Interviewer: The target is a pathogenesis-related protein of the Bet v I family, from the NPAAA clade, possibly a single domain of it. The binder is a 65-residue minibinder.

Target sequence: MVLAGKLMTELGIKTPADRFFKLFASELHEVQKHCERVHHTKLHEGEDWHHTDSVKHWTYVIDGKVHTCHEKVEEIDEKNKKGTYKLFGGDIDEHYKDFKLIIEVIDKGDGTSAVKWTVEYVKINEDIDPPNGWMDYLCKCTRDIDAHLVKQAKVAI

Starting design: MSEVEREALERLRRLAEALYDSDDDDDEEFTIYVEQPNDDDGEPDAVRIRVSMKTLREIYEEQRR

This is the structural model for those sequences.
């Protein structure tokens, strides 16, 4: 019986790697402004969105339904443009004992980048489906953010 | 047919539903990773499946039929 698993998807983006990663590394509060499927996020505990003791609360949409969860930064690796976020509470605990999102932003060397999302999870029991809805949601958010950041860059010129 | 192919199609169908109306060019690419069934060694290999936005949109249209 295997309750632990992971999903992984890589997407091409037009935004430079440093700019895209900066959003997750130091501007996490801005994500709700760019993503259609993010309704709201707020700082629930702590004063700094990126400190590992700070808890964020998210309201978001997966498969047409509104969900909530809490989130904490587990690690930010700026050298490798990799971030790890622990999700818990709300709808997460109804299905998973452990749930992590890992973003890695990869510089392609031509001004464009790739984003690799990994969802690592442990199901509460064998009847729980893998979190494919989460992966779809992350991919949609990635497309929304990239489109927004590309549009901002064109206006600045 | 194969378990990998079945899983890949399911994930692609979900991505198509999520992304079909995005602003991406038809030639924008996505890679999904599907773990292959393995023996008892506990280290699964991953199959990488690269698809274009055009293919995702085609999958979306087929699901509506």
């Amino acid at each position: 019986m295997v309750l632990a698993g992971k999903l992984m998807t890589e997407l091409g983006i037009k935004t430079p790697a440093d700019r895209f990663f900066k959003l997750f590394a130091s501007e996490l509060h801005e994500v709700q402004k760019h993503c259609e499927r993010v309704h709201h996020t707020k700082l629930h505990e702590g004063e700094d969105w990126h400190h590992t003791d700070s808890v964020k609360h998210w309201t978001y949409v997966i498969d047409g339904k509104v969900h909530t969860c809490h989130e904490k930064v587990e690690e930010i690796d700026e050298k490798n443009k990799k971030g790890t976020y622990k999700l818990f509470g709300g709808d997460i605990d109804e299905h998973y004992k452990d749930f992590k999102l890992i973003i890695e932003v990869i510089d392609k060397g031509d001004g464009t980048s790739a984003v690799k999302w990994t969802v690592e999870y442990v199901k509460i029991n064998e009847d729980i489906d893998p979190p494919n809805g989460w992966m779809d949601y992350l991919c949609k958010c990635t497309r929304d953010i990239d489109a927004h950041l590309v549009k901002q860059a064109k206006v600045a010129i | 047919m194969s378990e990998v192919e079945r899983e890949a199609l399911e994930r692609l169908r979900r991505l198509a539903e999520a992304l079909y109306d995005s602003d991406d060019d038809d030639d924008e690419e996505f890679t999904i990773y599907v773990e292959q069934p393995n023996d008892d060694d506990g280290e699964p290999d991953a199959v990488r499946i690269r698809v274009s936005m055009k293919t995702l949109r085609e999958i979306y249209e087929e699901q509506r039929r």

How does the starting design sit?

Designer: It uses a strand and a helix. Binder E29, T31 and Y33 pair backbone to backbone with target strand residues G12, E10 and M8, while binder F30 rests against target L11 and R143. On the binder's first helix, R11 hydrogen-bonds to target M8 and T9, R14 forms salt bridges with target D63 and D136, and L15 and L19 lie against target C139. In a binder loop, D24 and D25 pair with target R143 and K14.

All structures and outcomes here are computed predictions, not laboratory measurements. Each round is compared with the reference, the best design so far.

Interviewer: What does N38D do in the first round?

Designer: Predicted binding is essentially unchanged. Binder position 38, on the strand, has no lasting contact with the target as either asparagine or aspartate, so the added charge seems to have nothing to act on. The starting design remains the reference.

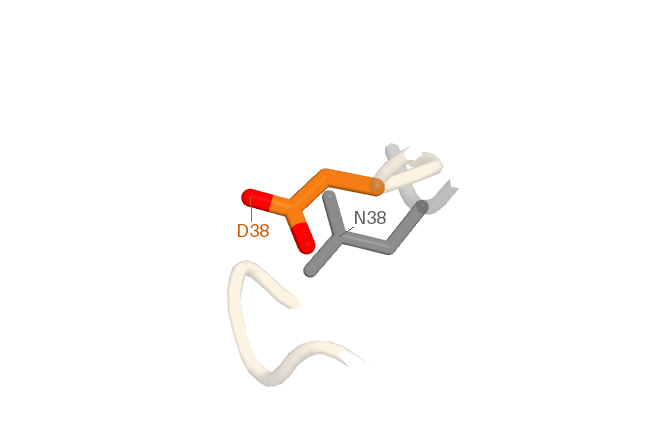
Close-up of N38D, with the old side chain gray and the new one orange; target residues, blue in these close-ups, are too distant to appear here. Dashes in these pictures mark polar contacts in a single prediction; the discussion ignores those that don't recur across predictions.

Interviewer: And L15R?

Designer: It is expected to reduce affinity sharply. The leucine on the binder's helix touches target C139, whereas the arginine variant cannot be placed on the target with confidence. A long, charged side chain probably fits poorly in this nonpolar contact. L15 stays.

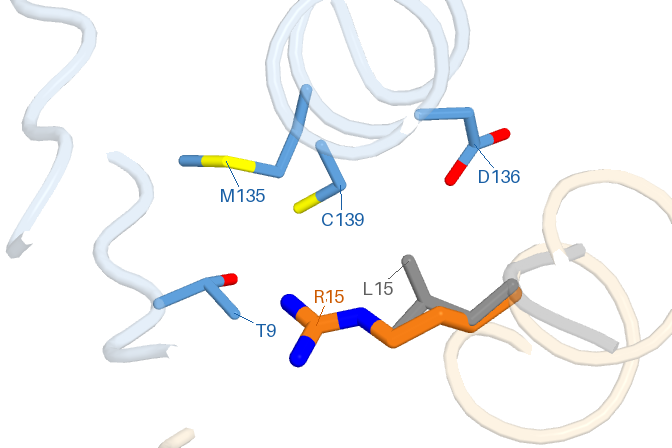
L15R laid onto the earlier design's pose, with target T9, M135, D136 and C139.

Interviewer: Round three combines D25E, F30Y and T31H. What happens?

Designer: The modelled interaction gets weaker. In the binder loop, E25 loses the aspartate's salt bridge to target K14. On the strand, Y30 keeps target L11 but loses R143, while H31 retains the backbone pairing with target E10 and adds contact with M8. The pose shifts too: binder R11 trades target M8 and T9 for L7, N132 and M135, and binder L15 leaves C139. No one mutation can be blamed, and none is kept.

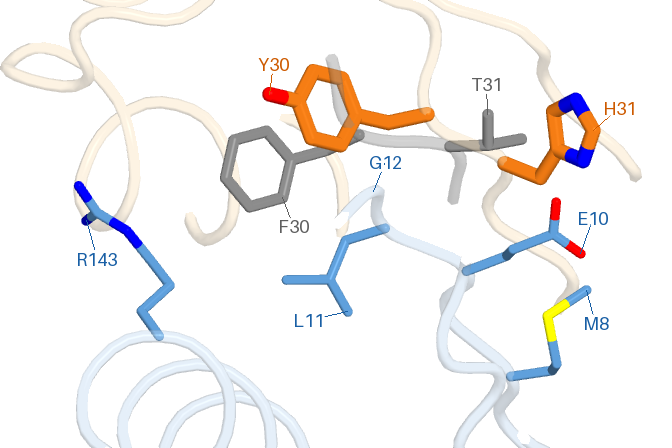
T31H and F30Y, with target M8, E10, L11, G12 and R143.

Interviewer: What about R14Y, E28D and E29Q?

Designer: By the model, that variant is far less likely to bind, and its placement is uncertain. Tyrosine cannot reproduce binder R14's salt bridges to target D63 and D136, which is one plausible cause. Binder E28 only grazes the target, and E29 pairs through its backbone, which glutamine could also do. Still, the effects cannot be separated, and the reference stands.

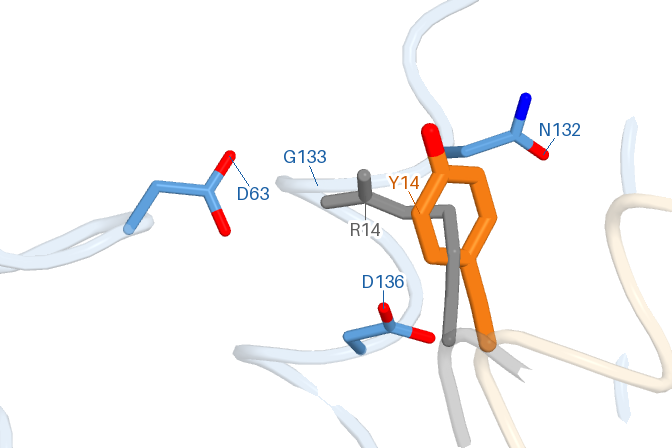
R14Y, with target D63, N132, G133 and D136.

Interviewer: Next come L15M, A18K and Y33V.

Designer: Predicted binding is greatly reduced, with no reliable pose. The set alters the helix's contact with target C139 and removes the binder ring that lies on target M8. It also puts a lysine where the small binder A18 sits near target R37, D136 and K140, risking crowding and charge repulsion. Any of these could matter, and all are dropped.

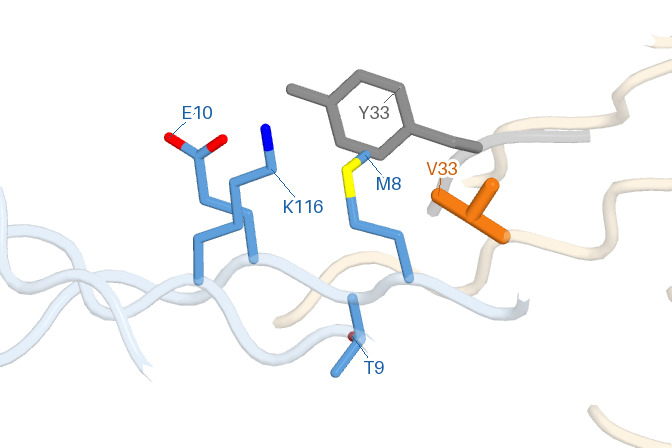
Y33V, with target M8, T9, E10 and K116.

Interviewer: How do L15V, A18V and D24E fare?

Designer: The modelled interaction becomes much weaker, and the variant finds no dependable position. Valine shortens the binder side chain that reaches target C139 from position 15, and adds bulk at 18. Glutamate lengthens the loop residue paired with target R143. These look like conservative mutations, but together they are not tolerated, so the reference is unchanged.

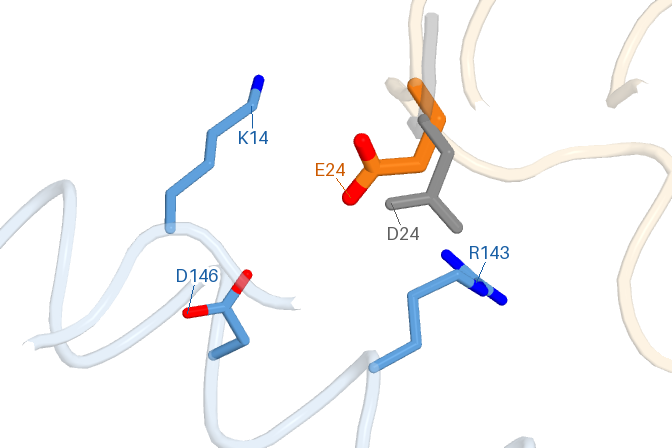
D24E, with target K14, R143 and D146.

Interviewer: And A18V with E28Q and D39S?

Designer: This combination is expected to enhance affinity. Binder A18 hardly reaches the target, but valine sits against target D136, plausibly filling space between the helices. In the loop, E28's glancing contacts give way to a hydrogen bond from Q28 to the backbone of target G12. Binder position 39 has no lasting contact before or after.

The credit belongs to the set, and all three are carried into the new reference. Since A18V also appears in round six, that loss probably comes from its companions or from the combination.

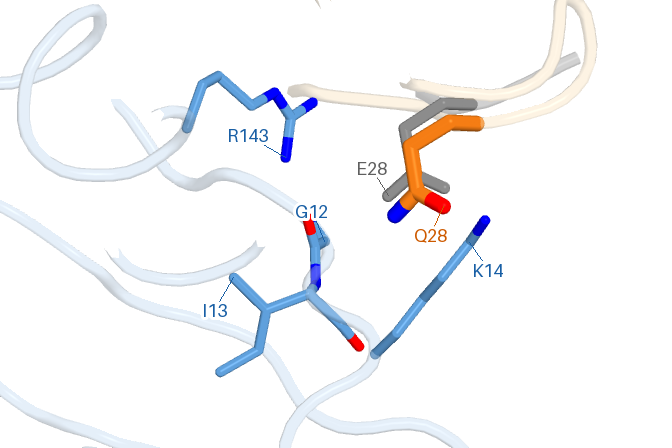
E28Q, with target G12, I13, K14 and R143.

Interviewer: What does I32Q do to that reference?

Designer: Predicted binding falls steeply. The isoleucine on the binder's strand only brushes target M8 and T9, while glutamine touches T9 and hydrogen-bonds to it. But the pose moves. Despite some new contacts elsewhere, binder R11 loses its bond to T9, and L15 and L19 lose target D136 and C139, respectively. Isoleucine favors strands and may help hold the binder's own strand and helix together, so a new hydrogen bond need not repay its removal. I32 stays.

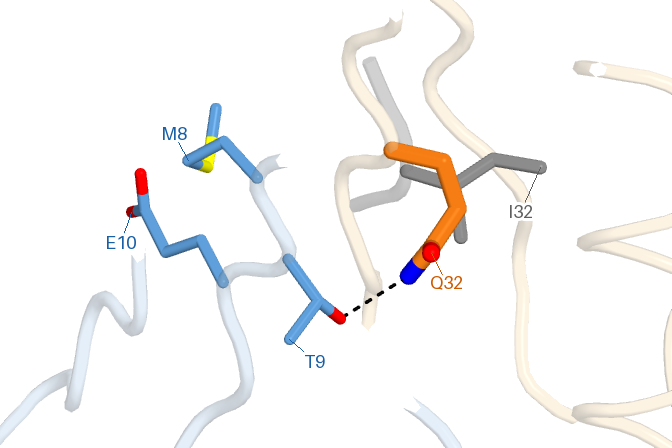
I32Q, with target M8, T9 and E10.

Interviewer: Round nine has R14I, D24G and I32P.

Designer: The model makes this variant much less likely to bind and cannot settle on a pose. Binder R14's salt bridges to target D63 and D136 become impossible. So does D24's bridge to R143, although glycine also removes a like charge near target D146. Proline lacks a backbone amide hydrogen and may distort the pairing strand. With several possible causes, none is singled out, and none of the mutations is kept.

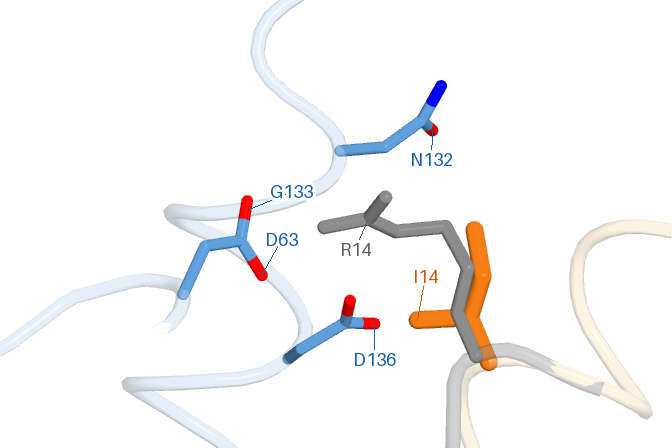
R14I laid onto the earlier design's pose, with target D63, N132, G133 and D136.

Interviewer: What about Y33R alone?

Designer: A large drop in affinity is expected. In the reference, binder Y33 pairs with the backbone of target M8, lies against that residue and hydrogen-bonds to E10. Arginine keeps only a faint touch on M8. The pose shifts, and binder L15 and L19 again lose target D136 and C139. The flat ring probably steadies the strand pairing in a way a flexible side chain does not. Y33 is retained.

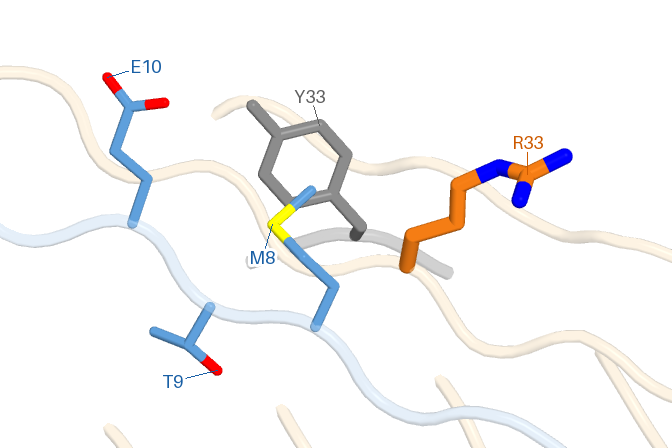
Y33R, with target M8, T9 and E10.

Interviewer: And L15H?

Designer: Predicted binding is reduced. The binder's leucine touches target D136 and C139. Histidine touches M135 and D136 and hydrogen-bonds to the latter, but it gives up C139, and binder L19 loses target K140. Taken with L15R, this suggests that a nonpolar fit matters more here than a polar bond. The reference keeps leucine.

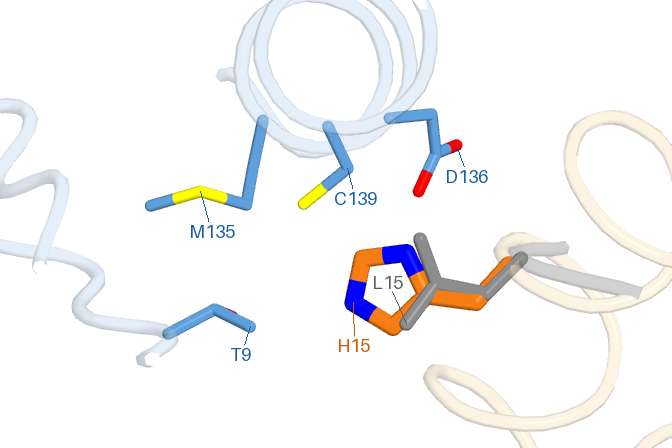
L15H, with target T9, M135, D136 and C139.

Interviewer: What follows from R14V, L19A and Y33E?

Designer: The modelled interaction is far weaker, with no trustworthy placement. Valine removes the binder's charge facing target D63 and D136. Alanine trims away the leucine that covers target C139, K140 and R143. Glutamate replaces the ring on target M8 and brings a negative charge near E10. Both the helix and the strand are altered, so the cause is unresolved and the set is discarded.

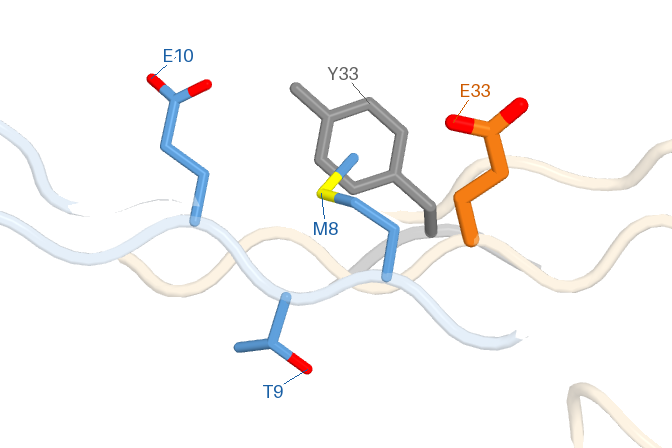
Y33E, with target M8, T9 and E10.

Interviewer: How about R11H, F30R and E35D?

Designer: Predicted binding is again heavily reduced, and the pose is undetermined. Histidine may be too short for binder R11's hydrogen bonds to target M8 and T9. Arginine puts a charge where binder F30 meets the nonpolar target L11. Binder E35 only skims target K6, making it a less obvious suspect, though nothing isolates it. The reference holds.

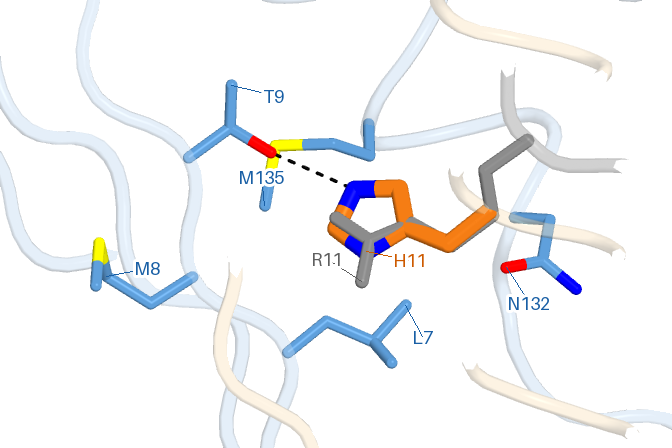
R11H, with target L7, M8, T9, N132 and M135.

Interviewer: Round fourteen is P37V.

Designer: The design becomes far more likely to bind, by the model. The proline on the binder's strand has no lasting target contact, whereas valine pairs backbone to backbone with target A4 and rests against it. Valine suits strands and supplies the amide hydrogen that proline lacks, which probably lets the pairing run further.

The pose adjusts as well. Binder E7 meets target P130, R11 exchanges its bonds to target M8 and T9 for contact with L7 and a hydrogen bond to N132, and R14 gives up target D63. This variant becomes the reference.

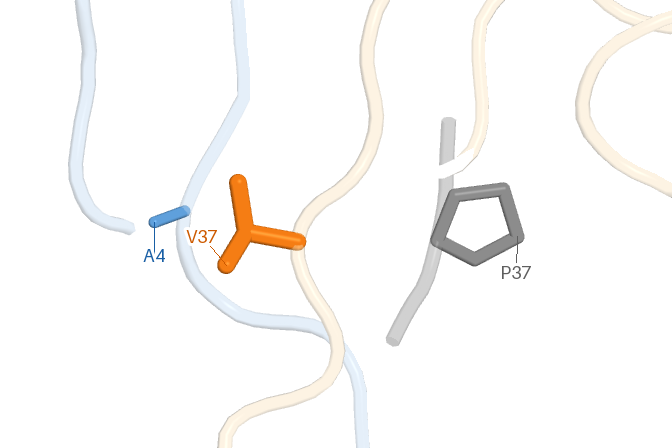
P37V with target A4, the old binder laid onto the new pose.

Interviewer: What does F30Y do by itself?

Designer: Predicted binding stays about level. Either ring on the binder's strand lies against target L11, and the hydroxyl adds no evident contact. This hints that F30Y is not the main problem in round three, although the background differs. F30 remains.

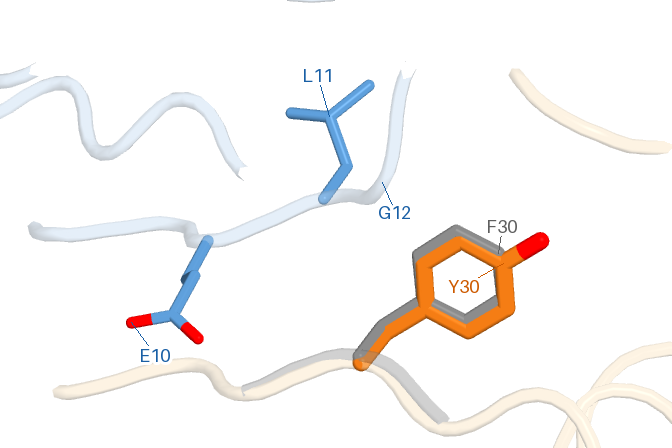
F30Y, with target E10, L11 and G12.

Interviewer: And N38D on this reference?

Designer: No real change in affinity is expected. Binder N38 now just reaches target M1 and V2, and aspartate makes a hydrogen bond to the M1 backbone. A bond at the end of a chain, probably exposed to water, may be worth little. N38 stays.

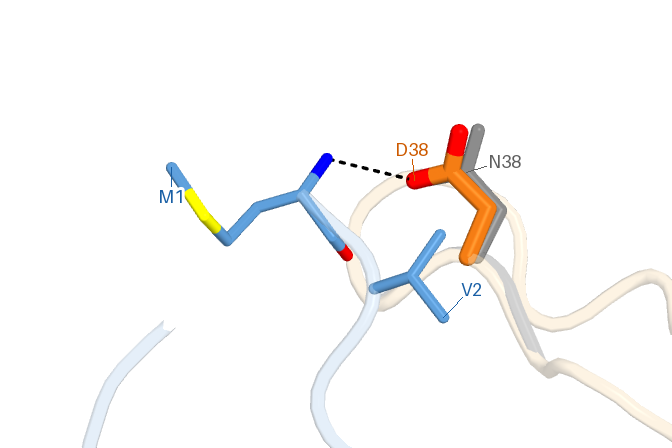
N38D, with target M1 and V2.

Interviewer: Which design comes out best overall?

Designer: The one from round fourteen, carrying A18V, E28Q, P37V and D39S. Its predicted binding is greatly improved over the start, and its modelled interface is confident.

Final design: MSEVEREALERLRRLAEVLYDSDDDDDQEFTIYVEQVNSDDGEPDAVRIRVSMKTLREIYEEQRR

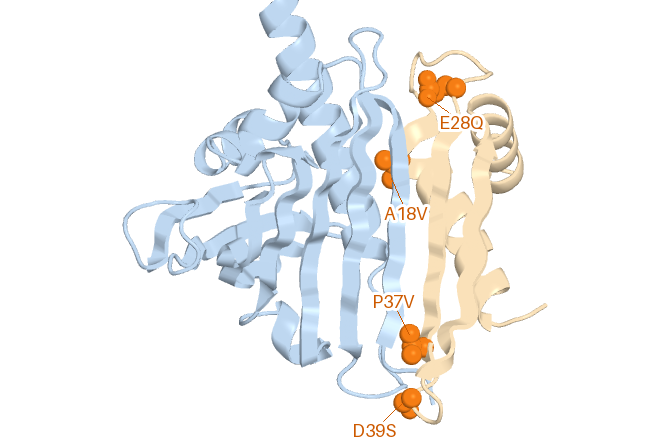
The whole final complex, with the target pale blue, the binder pale orange and the side chains that differ from the start as orange spheres.

Interviewer: What does this target want from a binder?

Designer: The predictions favor a long paired strand. Binder T31, Y33, E35, V37 and S39 bond through their backbones to target E10, M8, K6, A4 and M1. That strand does best with valine at 37, tyrosine at 33 over target M8, isoleucine at 32, and either phenylalanine or tyrosine at 30 against target L11.

Beside it, they favor a helix with nonpolar side chains at 15, 18 and 19. In the final pose, L15 meets target T9, V18 covers D136, C139 and K140, and L19 meets R143. Binder R11 and R14 form salt bridges with target D136, and the loop's D21 and D23 pair with target R143 and K14. Support for these charges, and for positions 18 and 19, comes from contacts and grouped mutations, so it is less direct.

The predictions argue against proline in the pairing strand, arginine or histidine at 15, glutamine at 32 and arginine at 33. They also discourage giving up a nonpolar fit just to gain a hydrogen bond.